Interviewer: The target is a DUF483 domain-containing protein from the Methanomada group.

Target sequence: MNAVESMEEIFKRIIVARNGKSNLNFIGVHIENMDDEIYNYILSRLIRQIDIVKKYNPKVRPAIDPMVSSELGVYSGLDFPEEYGALMGYPKCCIESFKSARFGIDNEHLKEAEEIKKEIKNDILENNKDVKEKVAIIMPSGFIPCSLKCKKAWERNLISIVSYKEYSLIQDLEAELFKELPHFHGAYNEYYEKILLL

Starting nanobody, numbered sequentially: QVQLVESGGGLVQPGGSLRLSCVDSRSISDLTLYNWYRQAPGKERELVAALARDRVIYYADSVKGRFTISRDNAKNTVYLQMRDLKPEDTAVYYCNLNDLAGGKSSPWGQGTQVTVSS

The predicted pose of the binder on its target:
């Protein structure tokens, strides 16, 4: 599922929840009972975000719009990580890891990044590859994987390694999102978590 | 003001077909979510199909493969093509929209009655 399709699936899950058809007992009920103006507002921001993402076609989808995430309760205390993770399409192993108090990129993730860095450097040296082909690990901001090597997260395009050109495209995408969909959540001005490899 | 008018309902035998129409008195916009709902007697109104721009977003499991939502921007009309109709499809059908740009949803119209009986 590409970045656009992934975000359209989230859009669909919100509509399904609004109409009482989801298995989301807490977030689903919140969406179902949401004031109509607020509901239409978050859909408006999400569909506009999807339109912008289409122009860039990134390897990894950005974090969904901070105003949308805020209305779904994710910034108010992370009360329902199982339901939020299901809504966002996160693997169950990553949700379980988060539940065990892994709320951010930690030392184990950093060790995994160093291992990946070494593997890439060896590949460049042994195969004469361009150093600009693999410059960063990219994830949606706020997604905390159980491991940077999580097979399911990679298969779902929630983690990828990007070239210099792809990294620059992601920066341009973030700039357009910030400009066209302004928000007042200053601490959440980034749409991607970026771990540099070089 | 957004005003939606449903039409195309009627009495049909099982296995029959009907096409419902929903006319938007304004113009169809790319920032609009169009919905078809139905309400059988004694039941809650349920979402049947939803269309955002040129993409079908949702079909209810009970109608998947039998119903098709579509739009004709030149006629300001959204359609629900119903095939292989069953008695359980008997309901009043309503269209509504979410104006995502303006943040408003349309009021419910009168609907159009679909009756499937042998």
């Amino acid at each position: 599922m590409n970045a656009v399709e992934s975000m359209e699936e989230i859009f669909k899950r919100i509509i399904v929840a609004r109409n009482g058809k989801s298995n989301l007992n807490f977030i689903g009920v919140h969406i179902e009972n949401m004031d109509d103006e607020i509901y239409n507002y978050i859909l408006s921001r999400l569909i506009r975000q999807i339109d912008i993402v289409k122009k860039y076609n990134p390897k990894v989808r950005p974090a969904i719009d901070p105003m949308v995430s805020s209305e779904l309760g994710v910034y108010s205390g992370l009360d329902f990580p199982e339901e939020y993770g299901a809504l966002m399409g996160y693997p169950k192993c990553c949700i379980e890891s988060f539940k065990s108090a892994r709320f951010g990129i930690d030392n184990e993730h950093l060790k995994e990044a160093e291992e990946i860095k070494k593997e890439i450097k060896n590949d460049i040296l042994e195969n004469n590859k361009d150093v600009k082909e693999k410059v960063a690990i990219i994830m949606p901001s706020g997604f905390i994987p159980c491991s940077l090597k999580c097979k399911k997260a990679w298969e779902r395009n929630l983690i990828s390694i990007v070239s210099y050109k792809e990294y620059s495209l992601i920066q341009d995408l973030e700039a357009e999102l910030f400009k066209e969909l302004p928000h007042f959540h200053g601490a959440y001005n980034e749409y991607y978590e970026k771990i540099l490899l070089l | 003001q957004v005003q939606l008018v449903e039409s195309g309902g009627g009495l049909v035998q099982p296995g029959g077909s009907l096409r419902l129409s929903c006319v938007d008195s304004r113009s169809i916009s790319d920032l609009t979510l169009y919905n078809w709902y139905r309400q059988a007697p004694g039941k809650e109104r349920e979402l049947v199909a939803a269309l955002a721009r040129d993409r079908v977003i949702y079909y209810a499991d009970s109608v998947k493969g039998r119903f098709t939502i579509s739009r004709d921007n030149a006629k300001n009309t959204v359609y629900l093509q119903m095939r292989d109709l069953k008695p359980e499809d008997t309901a009043v059908y309503y269209c509504n929209l979410n104006d995502l740009a303006g943040g408003k949803s349309s009021p419910w119209g009168q609907g159009t009655q679909v009756t499937v009986s042998s």

Designer: All structures and binding changes here are computed predictions, not measurements.

Interviewer: Take p.Asn98Leu/p.Gly103Ile in the binder's CDR3. Asn98 and the Gly103 backbone both hydrogen-bond to target Asn40. Is this mutant predicted to bind better?

Designer: No, far worse, with no reliable placement on the target. Losing a polar partner for Asn40 or crowding it could be responsible, but the swaps can't be separated.

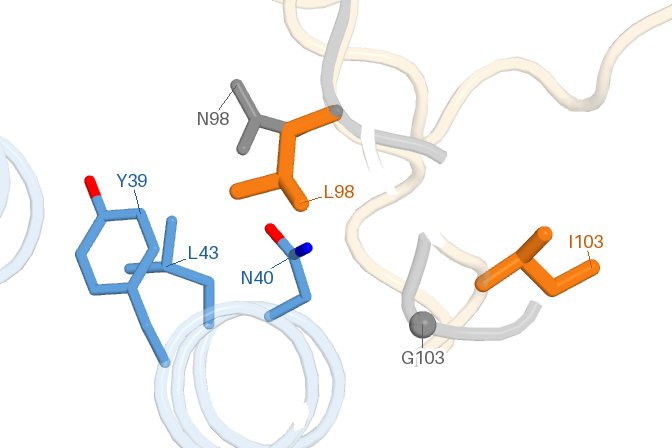
p.Asn98Leu/p.Gly103Ile overlaid on the earlier pose near target Tyr39, Asn40 and Leu43, with old side chains gray, new ones orange and target residues blue. The close-ups each come from a single predicted structure, whose polar contacts are dashed; the discussion ignores those that don't recur across predictions.

Interviewer: In CDR1, Leu31 has no steady contact. How does predicted affinity change with p.Leu31Met?

Designer: It rises, making this the working design. Met31 packs against target Ser44, Ile47 and Arg48, probably because its longer, flexible chain can reach that helix.

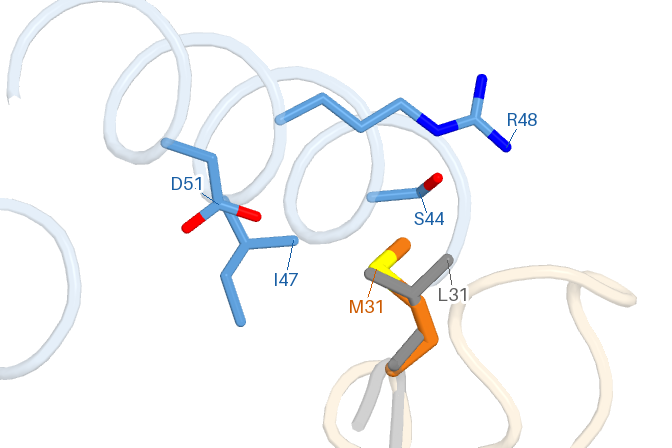
p.Leu31Met beside target Ser44, Ile47 and Arg48.

Interviewer: CDR3's Leu100 rests against target Asn40, Leu43, Ser44 and Ile47, and its backbone hydrogen-bonds to Ser44. Does predicted binding drop with p.Leu100Thr?

Designer: Yes, sharply. Thr100 keeps the hydrogen bond but packs only against Ser44. It seems too small and polar to cover the hydrophobic patch.

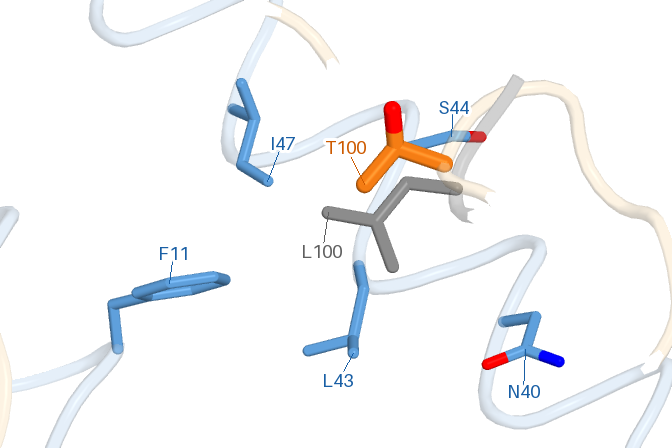
p.Leu100Thr near target Leu43, Ser44 and Ile47.

Interviewer: Ser105, also in CDR3, hydrogen-bonds to target Asp36 and Asn40. Is p.Ser105Leu predicted to be beneficial, detrimental or neutral?

Designer: Strongly detrimental. Leu105 only grazes those residues, which likely need the hydroxyl it lacks.

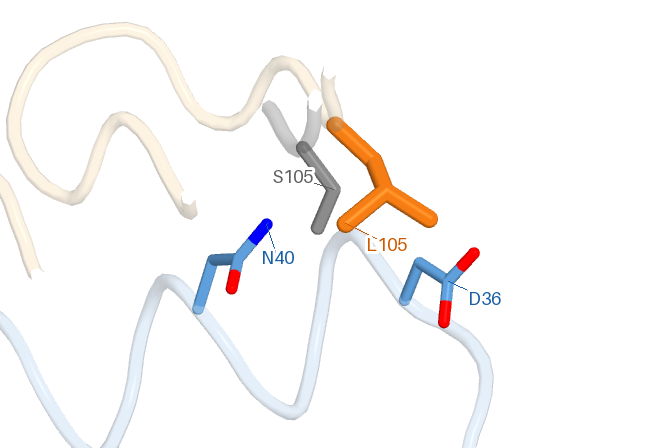
p.Ser105Leu beside target Asp36 and Asn40.

Interviewer: p.Met31Leu/p.Ser105Thr changes both the methionine on the target helix and that hydrogen-bonding serine. Is it the better predicted binder?

Designer: No, comparable, so we keep Met31 and Ser105. Leu31 just brushes target Ile47, while Thr105 hydrogen-bonds to Asn40. Threonine might offset the lost packing, but the contacts don't show how.

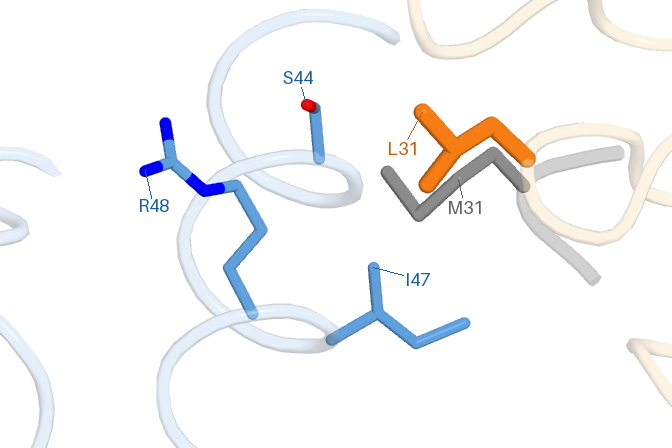
p.Met31Leu near target Ser44, Ile47 and Arg48.

Interviewer: CDR3's Lys104 hardly reaches target Asn40. What does p.Lys104Arg do to predicted affinity?

Designer: It holds steady, and lysine stays. Arg104 only skims target Asp36 and Asn40, so neither positive side chain appears to contribute much.

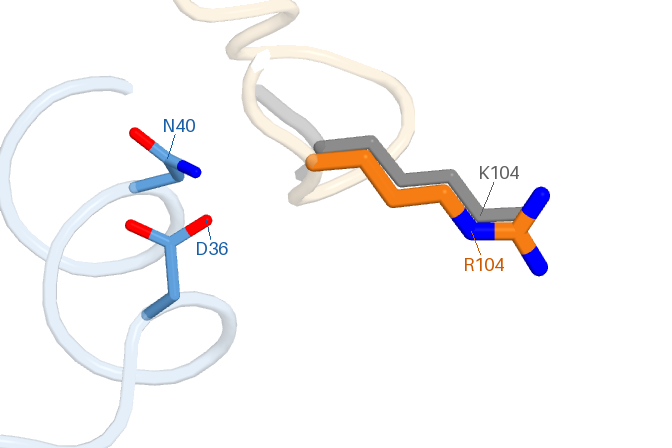
p.Lys104Arg near target Asp36 and Asn40.

Interviewer: In CDR2, Arg53 packs against target Ile47 and forms a salt bridge with Asp51. Does modelled binding fall with p.Arg53Lys?

Designer: No, it stays level, and we keep arginine. Lys53 retains the salt bridge without the packing, suggesting that packing is dispensable.

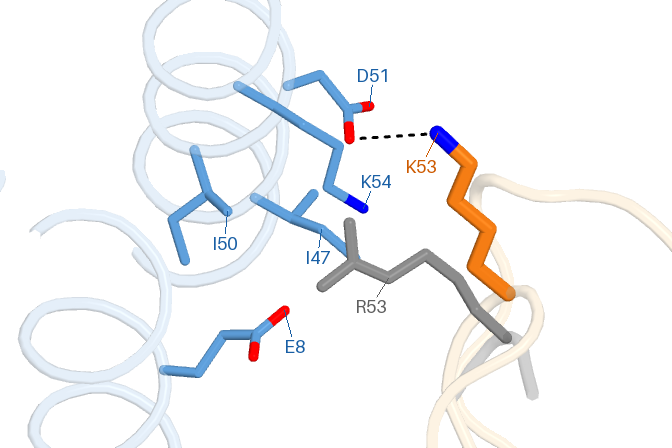
p.Arg53Lys near target Ile47, Asp51 and Lys54.

Interviewer: CDR2's Ala52 lacks a steady contact, while Leu100 covers the patch around target Leu43. Which predicted label fits p.Ala52Ser/p.Leu100Ser?

Designer: Highly detrimental, with no dependable bound arrangement. The threonine mutant makes me suspect the small, polar residue at 100, though Ser52 may contribute.

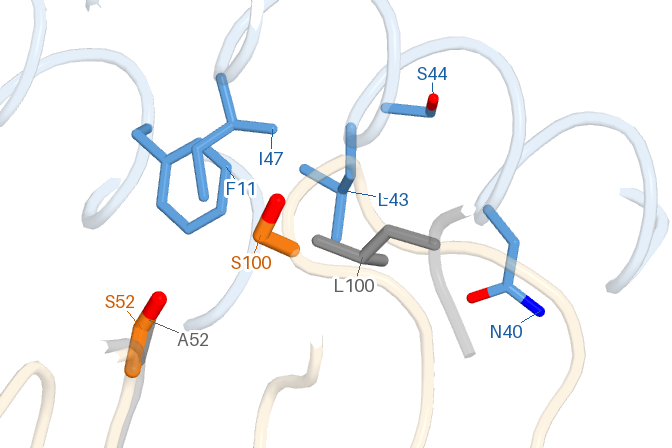
p.Ala52Ser/p.Leu100Ser overlaid on the earlier pose near target Phe11, Leu43 and Ile47.

Interviewer: p.Arg53Gly removes the side chain contacting target Ile47 and Asp51. Is binding predicted to improve?

Designer: No, it's comparable, so Arg53 remains. Gly53 makes no lasting contact, but binder Arg55 now pairs with Asp51. That neighbor may cover for the missing charge.

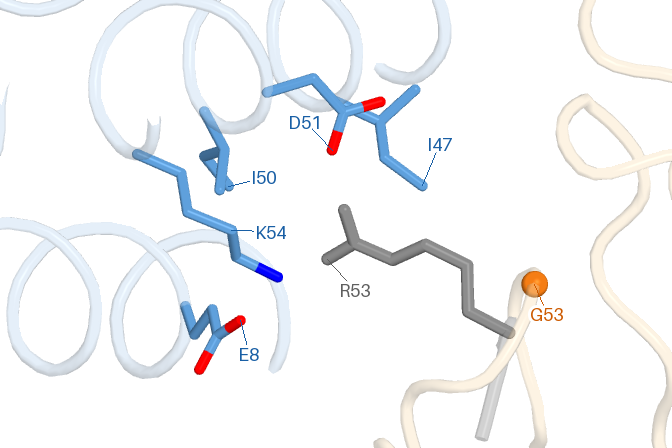
p.Arg53Gly near target Ile47, Asp51 and Lys54.

Interviewer: CDR2's Tyr58 lies against target Val16, and Leu100 against the Leu43 patch. Describe the predicted affinity after p.Tyr58Phe/p.Leu100Arg.

Designer: It falls steeply, and the complex can't be modelled with confidence. A long, charged residue plausibly suits that patch poorly, but the effect of losing the tyrosine hydroxyl isn't isolated.

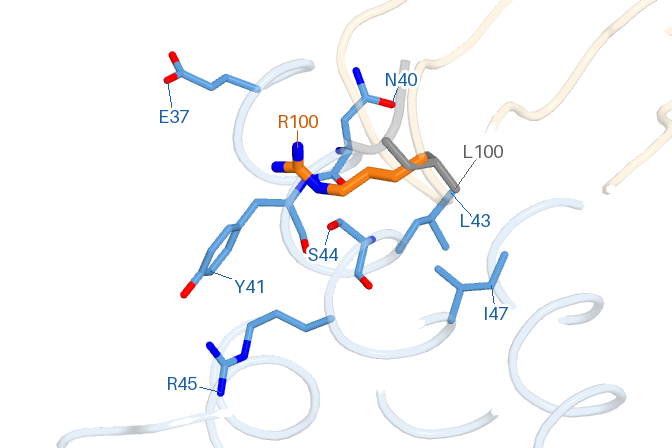
p.Leu100Arg overlaid on the earlier pose near target Asn40, Leu43, Ser44 and Ile47.

Interviewer: CDR1's Leu33 packs against target Ile15. Does p.Leu33Trp lower predicted binding?

Designer: Yes, greatly, leaving no trustworthy pose. The site may be a snug hydrophobic fit that can't accommodate an indole ring.

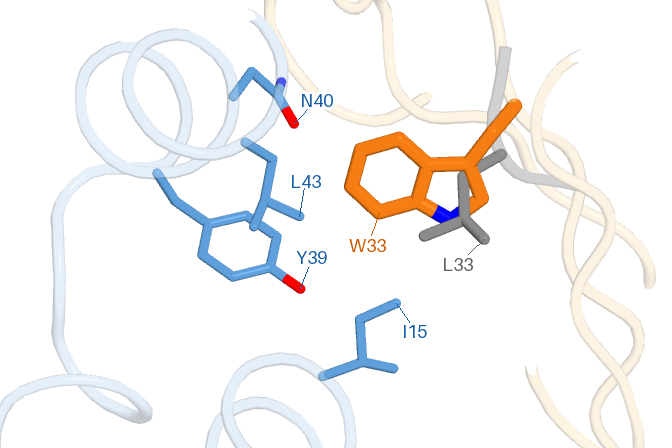
p.Leu33Trp near target Ile15, Tyr39 and Leu43.

Interviewer: p.Leu100Phe puts an aromatic ring where leucine meets target Leu43 and Ile47. Beneficial, detrimental or neutral in the prediction?

Designer: Severely detrimental, and the binder's placement becomes uncertain. Phenylalanine is hydrophobic too, so shape or size probably matters as well.

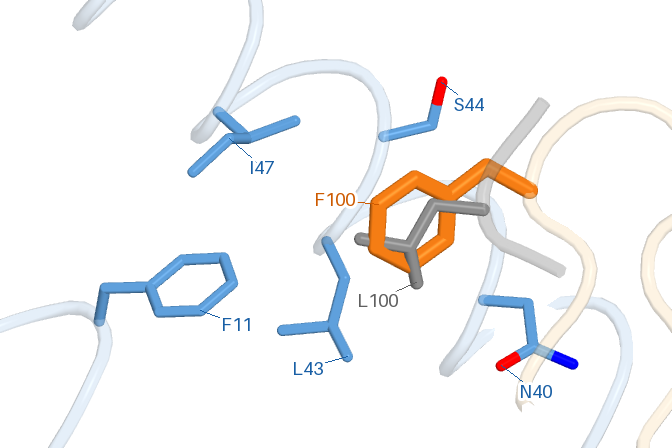
p.Leu100Phe near target Leu43, Ser44 and Ile47.

Interviewer: p.Leu33Glu replaces the leucine against target Ile15 with an acid. Is that the better predicted binder?

Designer: No, much worse, without a convincing pose. Burying a charge there is likely costly. Together with tryptophan, this suggests a need for a nonpolar side chain of moderate size.

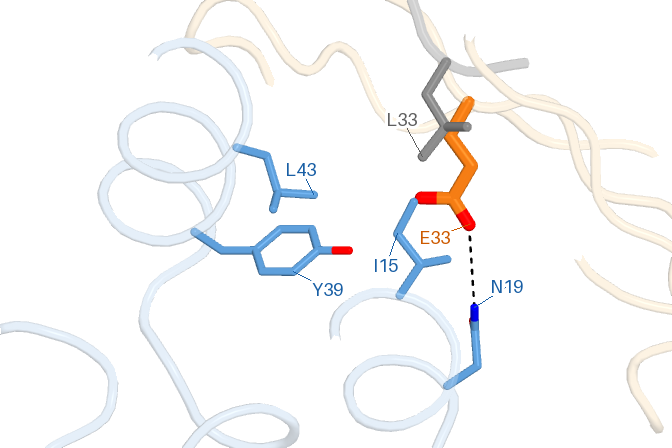
p.Leu33Glu near target Ile15, Asn19 and Tyr39.

Interviewer: Gly103 hydrogen-bonds to target Asn40 through its backbone. How does predicted affinity respond to p.Gly103His?

Designer: It rises, and this becomes the working design. His103 packs against target Asn40 and Tyr41, which presumably outweighs losing the hydrogen bond. So a side chain can fit here, though isoleucine's own effect remains unknown.

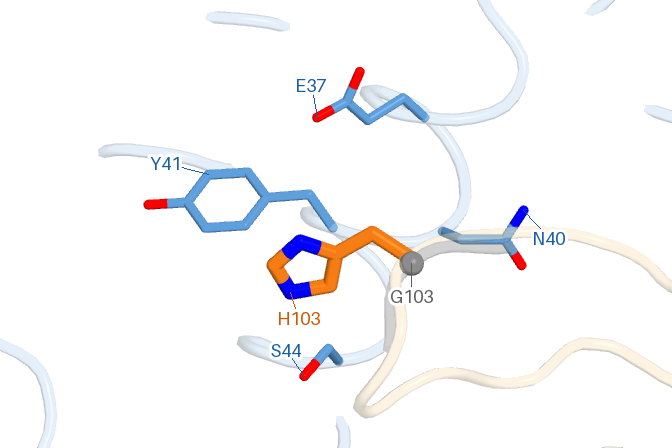
p.Gly103His beside target Asn40 and Tyr41.

Interviewer: Ala52 now grazes target Ile47, and CDR3's Gly102 has no steady contact. Does computed binding drop with p.Ala52Leu/p.Gly102Arg?

Designer: No, it climbs, and both swaps join the working design. Leu52 packs against target Phe11 and Ile47, while binder Arg53 and Leu100 stop packing against Ile47. Arg102 finds no regular partner. Leucine filling a hydrophobic gap is plausible, but neither swap appears alone.

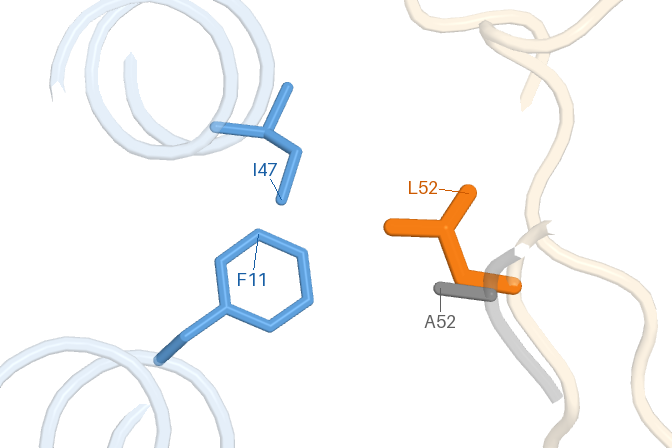
p.Ala52Leu beside target Phe11 and Ile47.

Interviewer: Leu100 now packs against target Leu43 and Ser44, still with its backbone bond to Ser44. What is the predicted label for p.Leu100Ile?

Designer: Detrimental, by a wide margin. Ile100 packs against Leu43, Ser44 and Ile47, but the hydrogen bond disappears, as does binder Met31's contact with target Arg48. Branching nearer the backbone may shift the loop. The site seems to need leucine's particular shape.

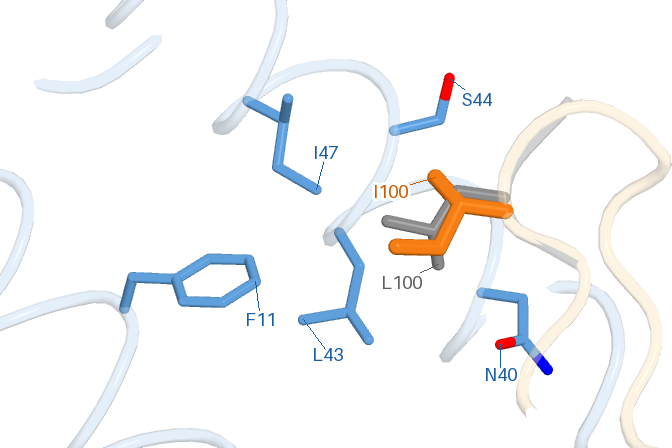
p.Leu100Ile near target Leu43, Ser44 and Ile47.

Interviewer: CDR2's Arg55 packs and forms a salt bridge with target Glu8, and Ser105 hydrogen-bonds to Asp36 and Asn40. Is p.Arg55Tyr/p.Ser105Thr predicted to bind better?

Designer: No, about the same, so neither swap is kept. Tyr55 only brushes target Lys54, while Thr105 preserves serine's hydrogen bonds. The Glu8 bridge may be dispensable, unless threonine masks its loss.

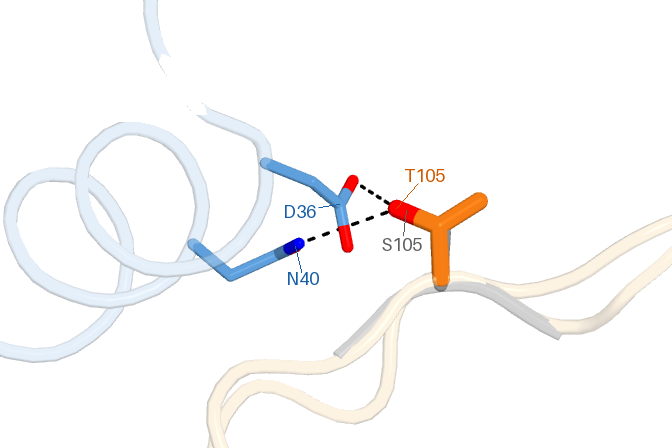
p.Ser105Thr beside target Asp36 and Asn40.

Interviewer: Which design comes out best overall?

Designer: The one carrying p.Leu31Met/p.Ala52Leu/p.Gly102Arg/p.Gly103His. It has a confidently modelled interface and is predicted to bind far better than the start.

Final sequence: QVQLVESGGGLVQPGGSLRLSCVDSRSISDMTLYNWYRQAPGKERELVAALLRDRVIYYADSVKGRFTISRDNAKNTVYLQMRDLKPEDTAVYYCNLNDLARHKSSPWGQGTQVTVSS

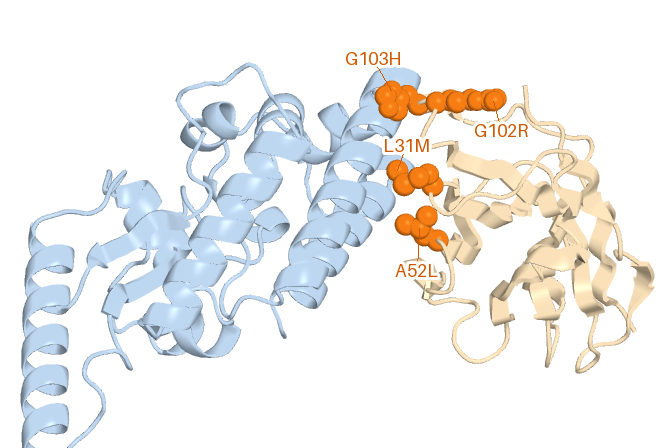
The final complex, with the target pale blue, the binder pale orange and side chains differing from the start as orange spheres.

Interviewer: What does this target want from a binder?

Designer: The predictions favor well-fitted hydrophobic side chains on its helices: Leu100 against target Leu43 and Ser44, Leu33 against Ile15, Met31 against Ile47 and Arg48, and probably Leu52 against Phe11 and Ile47. Around target Asp36, Asn40 and Tyr41, they favor a small hydroxyl residue at binder position 105, histidine at 103 and, less certainly, Asn98's hydrogen bond.

Binder Ile57 and Tyr58 add packing, while framework Tyr37 and Leu47 meet target Asn19 and Glu46 pairs with target Lys21, though no mutant isolates these contributions. Binder positions 53 and 104, and perhaps 55, look more tolerant. The predictions argue against a bulky or acidic residue at 33, a purely hydrophobic one at 105, and replacing Leu100, even with isoleucine.